# Side-chain swaps in a minibinder against a blue copper domain protein

The target, a blue (type 1) copper domain-containing protein from Actinomycetota: MTPRLSLRTTFAALVAVSALSACGGGTSAPAQTVPTDAGLVVTAVKTIRFDASEYTATAGDIKVAYSNEDSVRHTLVVVKDGTKVPNFKLVVAQKGAVDVAAVNLTTGSYTLICDVPGHQNMKATLTVS

The starting design, a 63-residue minibinder: QSLMEMYLEFKEIATRSLGMAVNEFFKNNPGLSQKQRDRIRKTAIEALYKILDKLEAEVKKLQ

Predicted structure:
């Protein structure tokens, strides 16, 4: 039997790079990869769009992975009833970038947007159930 | 800074500037519906990317 959690584990990381700690002299952080347990995966693509118009996720703490296949900066924020969900914003500054964070969402309908000025076409429906 | 890196910085500026110019056009034309605004923005962005793709190809030839 394939429980609903198995769908989240089918996502594979495209690139694996180890993170190193920084100290006073500074050390470059390696690029993140898409975790296999992400509950929502979104990709920014050329012509300033997301890779789908509709997304779904399971209510609760949702691990969101955001990737950039375009070559310009894109963000990802969640909107409910015209208001941004607080304390959640992913940023992918260049081609190949990945950003990951969790957001707690209750059952309902949400909008995913990129909030870069001029990117108003970057929007999609997120259905949380 | 490499030529490709300078081009990508240009692309960042160009795409942001187009979006802001389109926003100004909509501000000055408040009678446009949301459907019309979405169509205009989509068309403008797609046209710019056609130009940018050609410029990127030229930059790659130089590097």
């Amino acid at each position: 039997m394939t429980p609903r959690l198995s769908l989240r584990t089918t996502f594979a990381a495209l690139v694996a790079v180890s993170a190193l700690s920084a100290c006073g002299g500074g050390t470059s952080a390696p690029a993140q990869t898409v975790p296999t347990d992400a509950g929502l995966v979104v990709t920014a693509v050329k012509t300033i769009r997301f890779d789908a118009s509709e997304y779904t996720a399971t209510a609760g703490d949702i691990k969101v992975a955001y990737s950039n296949e375009d070559s310009v900066r894109h963000t990802l924020v969640v909107v409910k009833d015209g208001t941004k969900v607080p304390n959640f914003k992913l940023v992918v500054a260049q081609k190949g970038a990945v950003d990951v964070a969790a957001v707690n969402l209750t059952t309902g309908s949400y909008t995913l947007i990129c909030d870069v000025p001029g990117h108003q076409n970057m929007k999609a429906t997120l259905t949380v159930s | 800074q490499s030529l490709m890196e300078m081009y990508l910085e240009f692309k960042e500026i160009a795409t942001r500037s187009l979006g802001m110019a389109v926003n100004e056009f909509f501000k000055n034309n408040p009678g446009l519906s949301q459907k019309q605004r979405d169509r205009i923005r989509k068309t403008a962005i797609e046209a710019l990317y056609k130009i940018l793709d050609k410029l990127e190809a030229e930059v790659k030839k130089l590097q």

The site is mostly loops, and the binder meets it with two helices. On helix 1, Lys11 and Glu12 face the target's Ser71–Arg73 stretch, while Thr15 rests on target Ile48. On helix 2, Ile45 and Tyr49 cover target Thr47 and Ile48, and Arg41 lies against target Gln120 and Asn121. Salt bridges flank this patch, from Asp38 to target Lys123 and from Asp53 to target Lys46.

All structures and binding effects here are computed, not measured. Each trial makes swaps in the template, the best binder so far, and is compared with it. The template changes only when a variant ranks higher.

## Trial 1

Asp38→Ser with Tyr49→Thr is predicted to weaken binding greatly. Asp38 pairs with target Lys123, while Tyr49 spreads over target Lys46, Thr47 and Ile48 and hydrogen-bonds to target Asp70. Threonine probably cannot span that surface, but the variant has no reliable pose, and the two effects cannot be separated.

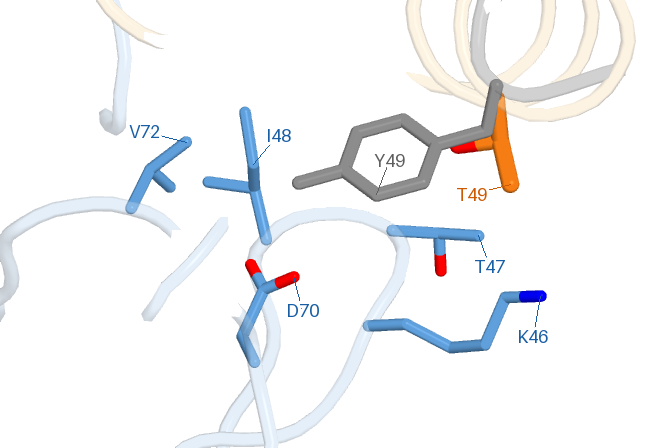
Tyr49→Thr overlaid on the template's pose, with the old side chain gray, the new one orange, and target residues including Lys46, Ile48 and Asp70 blue. The close-ups each come from a single predicted structure, whose polar contacts are dashed; the text follows the consensus of the predictions, so the two can differ.

## Trial 2

Lys11→Tyr, again with Tyr49→Thr, ranks far lower. In the template, Lys11 hydrogen-bonds to target Ser71 and lies along target Val72, a fit that a rigid ring may not reproduce. The variant cannot be placed with confidence, and the repeated swap at 49 could be enough to explain that.

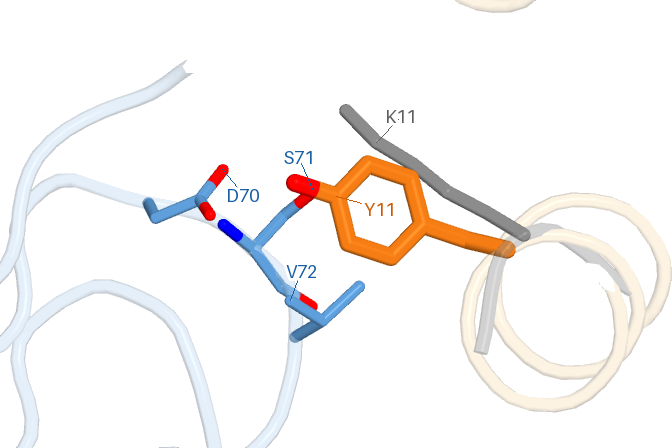
Lys11→Tyr overlaid on the template's pose, beside target Asp70, Ser71 and Val72.

## Trial 3

With Arg16→Ile and Lys42→Arg, predicted affinity rises. Arg16 sits near the like charge of target Arg73, whereas isoleucine makes a nonpolar contact with target Val116. Lys42 only grazes target Asn121; arginine lies against target Arg49 despite their shared charge.

Glu12 also trades a hydrogen bond to the target Arg73 backbone for a salt bridge with that residue, and Glu46 pairs with target Arg49. Relief of repulsion at 16 is a plausible cause, though neither swap is isolated. Both enter the template.

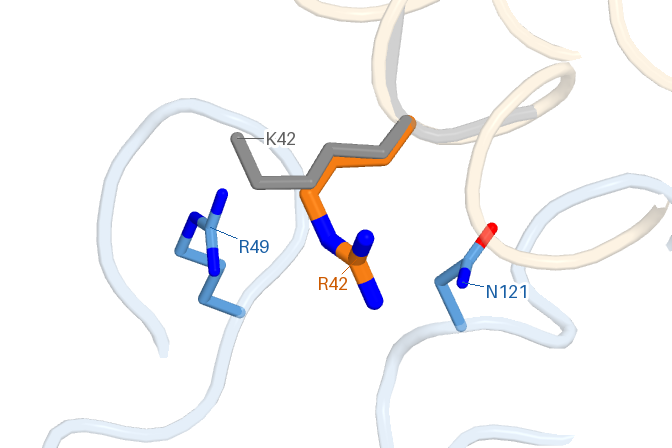
Lys42→Arg near target Arg49 and Asn121, with the old binder overlaid on the new pose.

## Trial 4

Ile16→Met and Asn23→Gln leave predicted binding about the same. Methionine keeps the contact with target Val116 and extends to target Pro117. Asn23 skims target Gly118 and Gln120, and glutamine skims only the latter. The extra reach at 16 brings no evident net gain here, so the template stands.

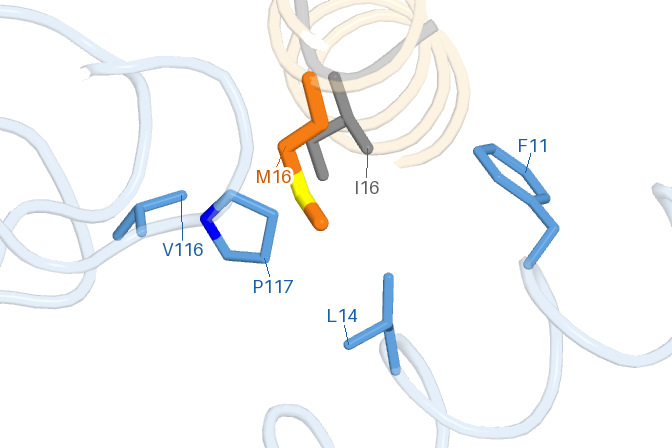
Ile16→Met with target Phe11, Leu14, Val116 and Pro117.

## Trial 5

After Lys11→Met and Glu46→His, the modelled interaction gets much weaker. Methionine lacks the amino group that Lys11 offers target Ser71, and histidine lacks the negative charge that pairs Glu46 with target Arg49. Without a dependable pose, either explanation remains an inference.

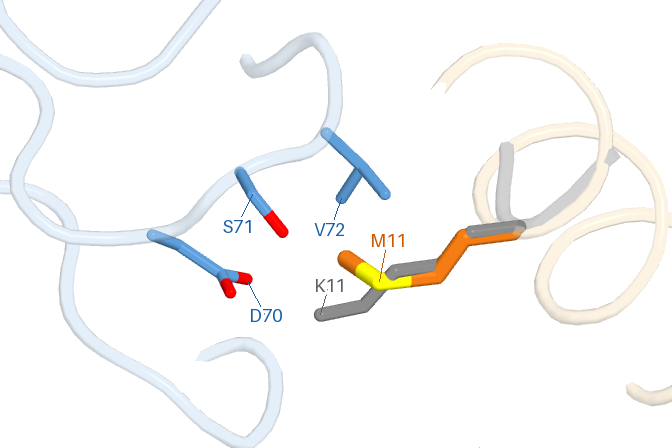
Lys11→Met superimposed on the template's pose, near target Asp70, Ser71 and Val72.

## Trial 6

Asp38→Gly plus Glu46→Phe is predicted to impair binding severely. In this template Asp38 makes a backbone hydrogen bond with target Asn121, which glycine could retain. Phenylalanine would put a bulky, uncharged ring where Glu46 meets target Arg49, although no trustworthy pose emerges to show it.

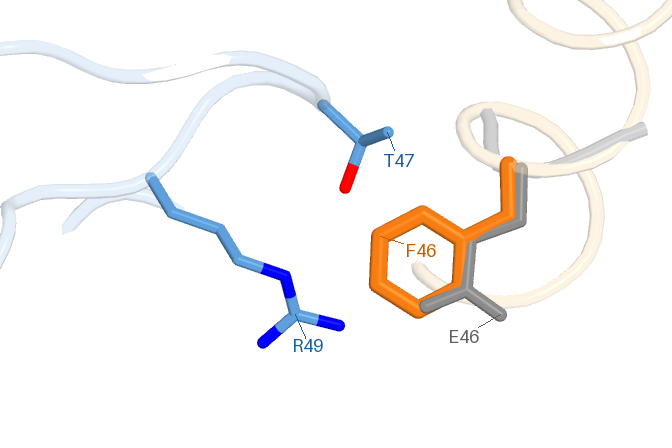
Glu46→Phe overlaid on the template's pose, beside target Thr47 and Arg49.

## Trial 7

Asp38→Gly, now with Ile45→Thr, ranks about level with the template and is not kept. Gly38 preserves the backbone hydrogen bond with target Asn121, and threonine, branched like isoleucine, still touches target Thr47 and Ile48. Since glycine is tolerated here, Phe46 becomes the likelier culprit in trial 6.

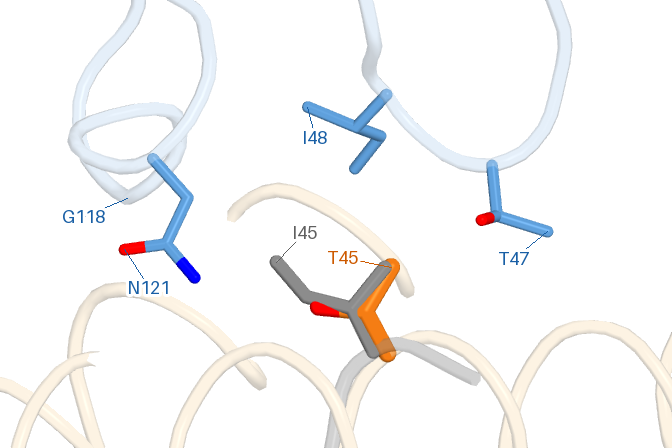
Ile45→Thr among target Thr47, Ile48, Gly118 and Asn121.

## Trial 8

Leu8→Lys, Ser17→Pro and Tyr49→Arg make predicted affinity fall sharply. Leu8 only brushes target Ser71, and Ser17 has no lasting contact, but proline could disrupt helix 1. Arginine at 49 would replace the aromatic ring with a positive charge near target Lys46. The pose is too uncertain to distinguish these possibilities.

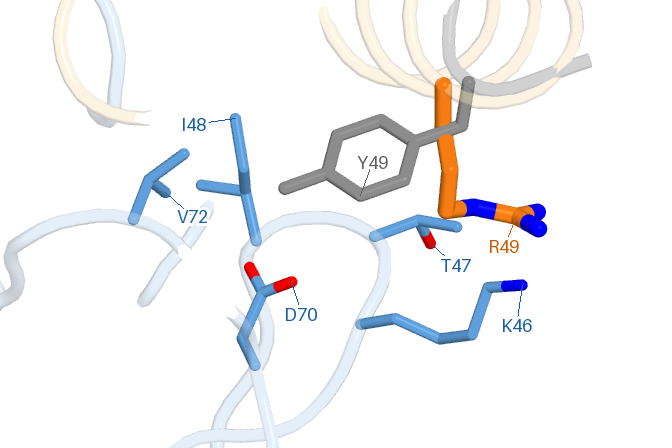
Tyr49→Arg superimposed on the template's pose, with target Lys46, Thr47, Ile48 and Asp70.

## Trial 9

The pair Lys11→Ile and Tyr49→Phe ranks far lower. Phenylalanine keeps the ring but lacks the hydroxyl for target Asp70, and isoleucine's side chain cannot hydrogen-bond to target Ser71. This target loop may need polar partners, though the variant has no convincing pose and either swap could dominate.

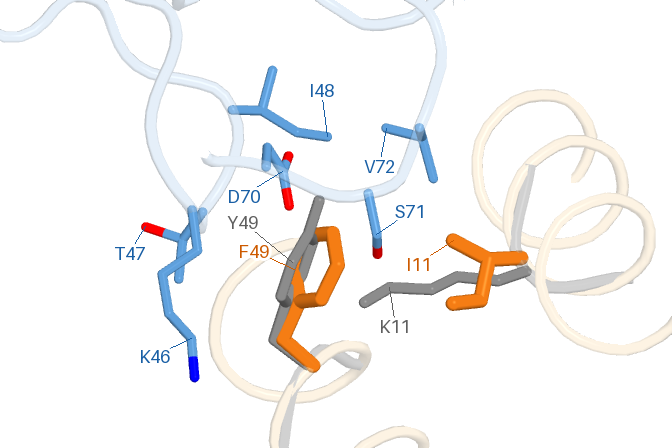
Tyr49→Phe and Lys11→Ile overlaid on the template's pose, facing target Lys46–Ile48 and Asp70–Val72.

## Trial 10

Reversing two charges, Arg42→Glu and Glu46→Lys, leaves predicted affinity essentially unchanged. Both old side chains engage target Arg49; Glu42 has no steady partner, and Lys46 rests on target Thr47. The salt bridge from 46 thus seems dispensable, at least in this combination. Neither swap is carried forward.

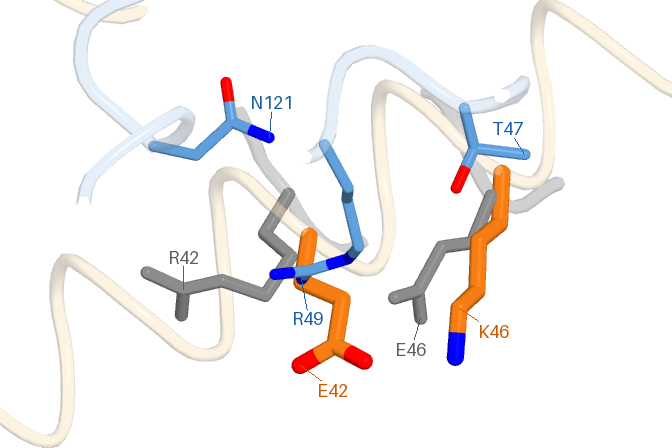
Arg42→Glu and Glu46→Lys with target Thr47, Arg49 and Asn121.

## Trial 11

With Glu12→Gln and Asp53→His, the modelled interaction weakens drastically. Glu12 lies against target Val72 and pairs with target Arg73, while Asp53 pairs with target Lys46. Removing both acids probably costs each helix an electrostatic anchor, but the new side chains cannot be located reliably.

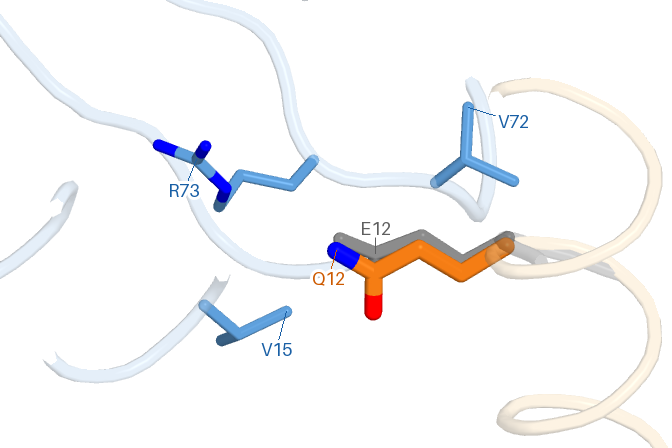
Glu12→Gln overlaid on the template's pose, near target Val15, Val72 and Arg73.

## Trial 12

Gly19→Phe with Asn23→Gln is predicted to weaken binding greatly. Gly19 just grazes target Gly118. The new ring contacts both that residue and target Ile48, but Ile16 loses target Val116. Gln23 merely skims target Gln120, as it did harmlessly in trial 4, so bulk at 19 probably keeps helix 1 from seating.

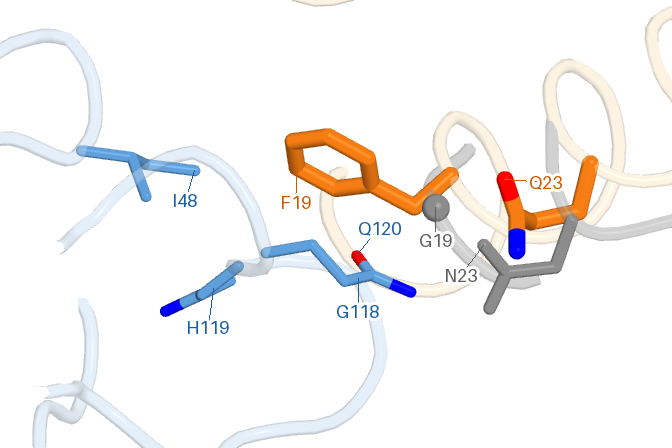
Gly19→Phe and Asn23→Gln beside target Ile48 and Gly118–Gln120.

## Trial 13

Leu8→Phe with Arg41→Asn is predicted to strengthen binding greatly. Phenylalanine settles against target Ser71, which leucine scarcely reaches. Asn41 gives up arginine's contact and hydrogen bond with target Gln120 but stays against target Asn121.

Gly19 now makes a backbone hydrogen bond with target Gln120, and Ile16 and Met20 reach target Pro117. A shorter residue at 41 may let helix 1 close onto this loop, though the trial does not separate the swaps. Both join the template.

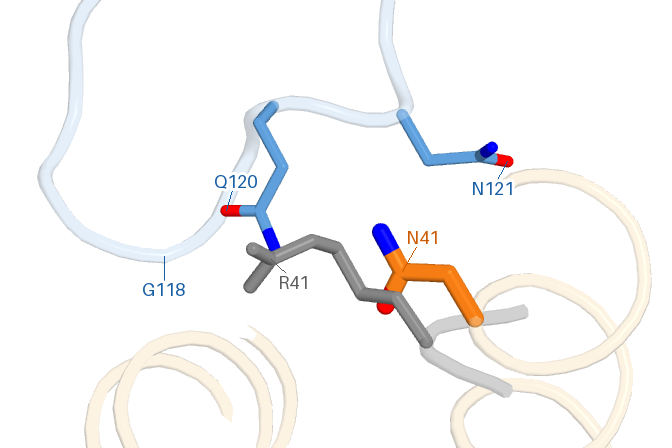
Arg41→Asn with target Gly118, Gln120 and Asn121.

## Trial 14

Combining Glu12→Lys, Arg42→Lys and Ile45→Thr makes predicted affinity fall steeply. Lys12 forfeits the salt bridge to target Arg73. In this template, Arg42 hydrogen-bonds to target Thr47 and Asn121 and to the target backbone at Thr47 and Ile48; lysine only brushes target Arg49 and Asn121.

Thr45 loses target Ile48 and Ile16 loses target Pro117, although Lys11 gains a salt bridge to target Asp70. Since Thr45 is tolerated in trial 7, the charge reversal and the lost arginine network are the likelier causes.

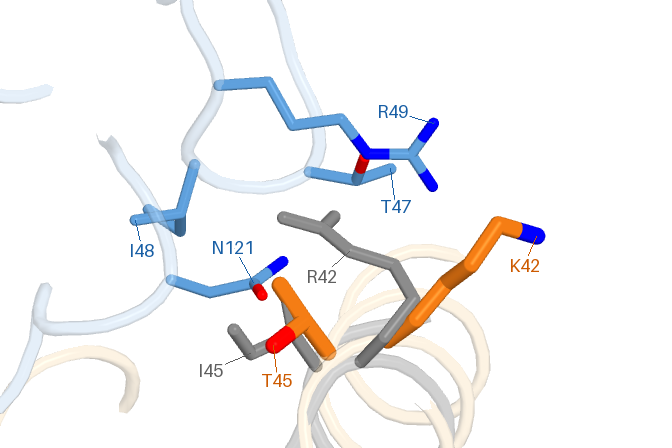
Arg42→Lys and Ile45→Thr facing target Thr47–Arg49 and Asn121.

## Trial 15

A variant carrying Phe8→Leu, Ile16→Met and Ser17→Ile ranks higher and becomes the template. Leu8 again barely reaches target Ser71, Met16 covers target Val116 and Pro117 as isoleucine does, and position 17 still has no regular partner.

Elsewhere, Thr15 gains a hydrogen bond to target His119, and Ile45 meets target Asn121. That suggests subtly better seating, which the swapped residues' own contacts do not explain. Evidently Phe8 is not required in this setting.

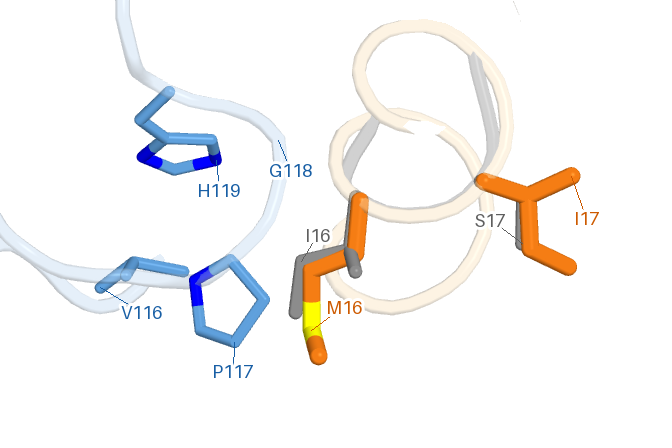
Ile16→Met and Ser17→Ile near target Val116–His119, with the old binder overlaid on the new pose.

## Trial 16

Gln1→Arg and Glu5→Arg make no appreciable difference to predicted binding and are not kept. Gln1 has only a glancing contact with target Arg8, and neither Glu5 nor the new arginines engage the target steadily. This end of the binder appears peripheral.

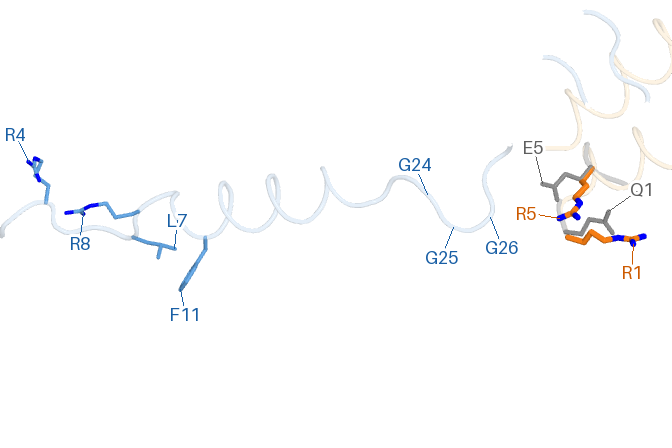
Gln1→Arg and Glu5→Arg with target residues including Arg4, Arg8 and Phe11.

## Trial 17

Ile13→Glu together with Asn41→Arg makes the modelled interaction far weaker. Neither residue at 13 holds a target contact. Arg41 regains contact with target Gln120 and hydrogen-bonds to target Asn121, but the pose shifts: Gly19 loses its hydrogen bond to target Gln120, Asn23 its packing there, and Asp38 its salt bridge to target Lys123, present again in this template. This fits arginine crowding the loop, although Glu13 may contribute.

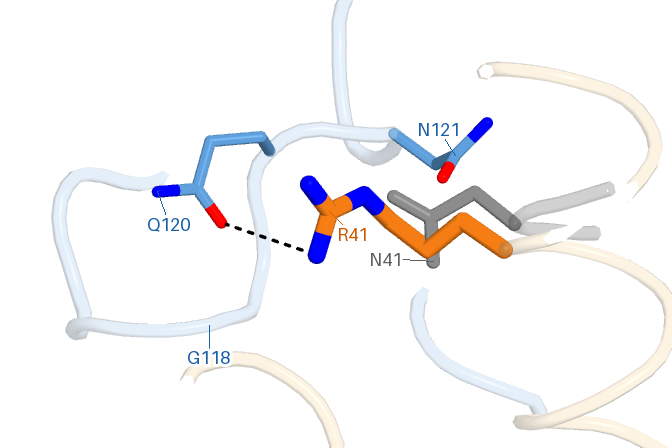
Asn41→Arg beside target Gly118, Gln120 and Asn121.

## Trial 18

Ser2→Asn and Asn23→His are predicted to impair binding. Position 2 makes no steady contact either way. Histidine still touches target Gln120 but lacks asparagine's hydrogen bond to it, making 23 the likelier cause.

The pose shifts, separating Asp38 from target Lys123 and breaking Arg42's hydrogen bonds to target Asn121 and the target Ile48 backbone. New contacts, from Asn41 to target Asn121 and Glu46 to target Thr47, apparently do not compensate.

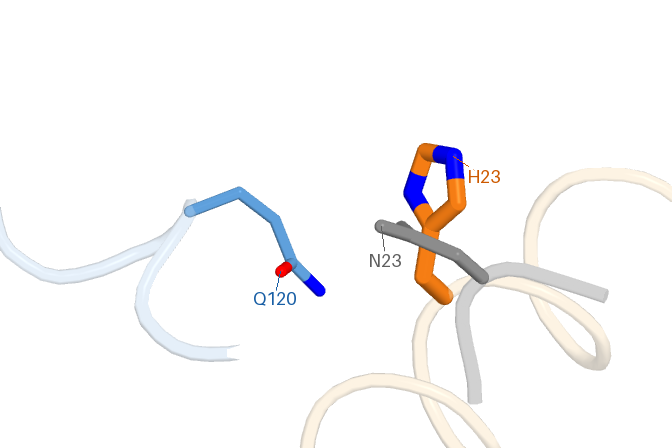
Asn23→His next to target Gln120.

## Trial 19

With Glu5→Val, Lys11→Arg and Tyr49→Asn, the design ranks far lower. Position 5 stays off the interface, and Arg11 preserves lysine's contacts with target Ser71 and Val72. Asn49, however, keeps only target Thr47, losing target Lys46, Ile48 and Asp70. Hydrogen bonds from Thr15 to target His119 and from Arg42 to target Thr47 also disappear. The missing tyrosine is the most plausible cause.

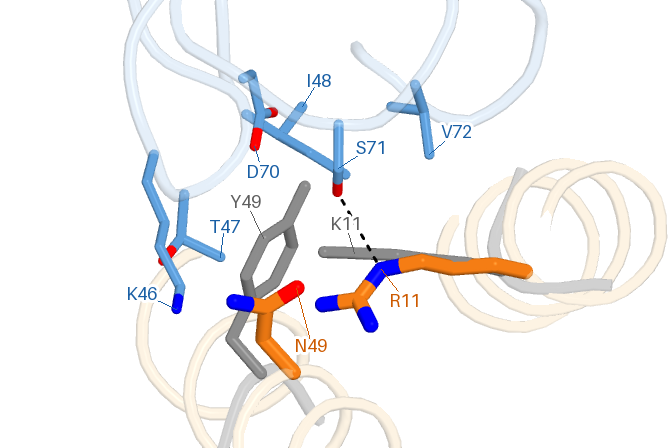
Tyr49→Asn and Lys11→Arg facing target Lys46–Ile48 and Asp70–Val72.

## The final design and what the target wants

The best design comes from trial 15 and ranks far above the start, with the net swaps Arg16→Met, Ser17→Ile, Arg41→Asn and Lys42→Arg: QSLMEMYLEFKEIATMILGMAVNEFFKNNPGLSQKQRDRINRTAIEALYKILDKLEAEVKKLQ

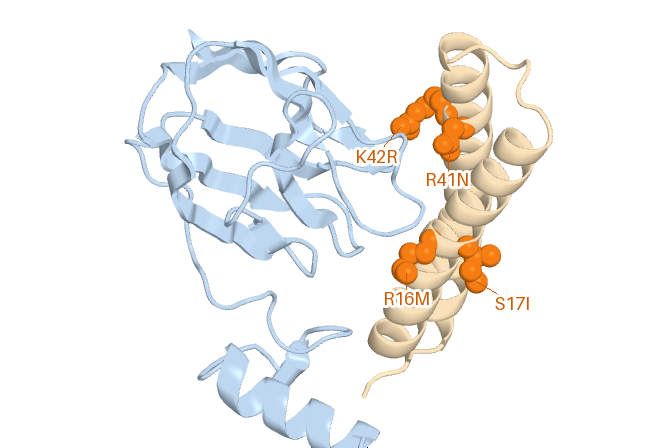
The final complex, with the target pale blue, the binder pale orange, and side chains that differ from the start as orange spheres.

On helix 1, the predictions favor a long hydrogen-bond donor at 11 for target Ser71, an acid at 12 for target Arg73, and nonpolar side chains at 16 and 20 for the target's Val116–Pro117 patch. Thr15 serves target Ile48 and His119, while a tiny Gly19 and a polar Asn23 accommodate target Gln120.

On helix 2, they favor tyrosine at 49, with its ring over target Lys46–Ile48 and its hydroxyl toward target Asp70. A compact asparagine suits 41, and arginine at 42 supplies hydrogen bonds around target Thr47 and Asn121. Ile45 covers the neighboring surface, and acids at 38, 46 and 53 meet target Lys123, Arg49 and Lys46, respectively. Positions 38, 42, 45 and 46 do tolerate some swaps in an earlier template.

Every trial combines swaps, so these assignments are inferences. With that caution, the predictions argue against replacing Tyr49, Lys11 or Glu12, placing large rings at 19 or 46, putting proline in helix 1, or restoring arginine at 16 or 41.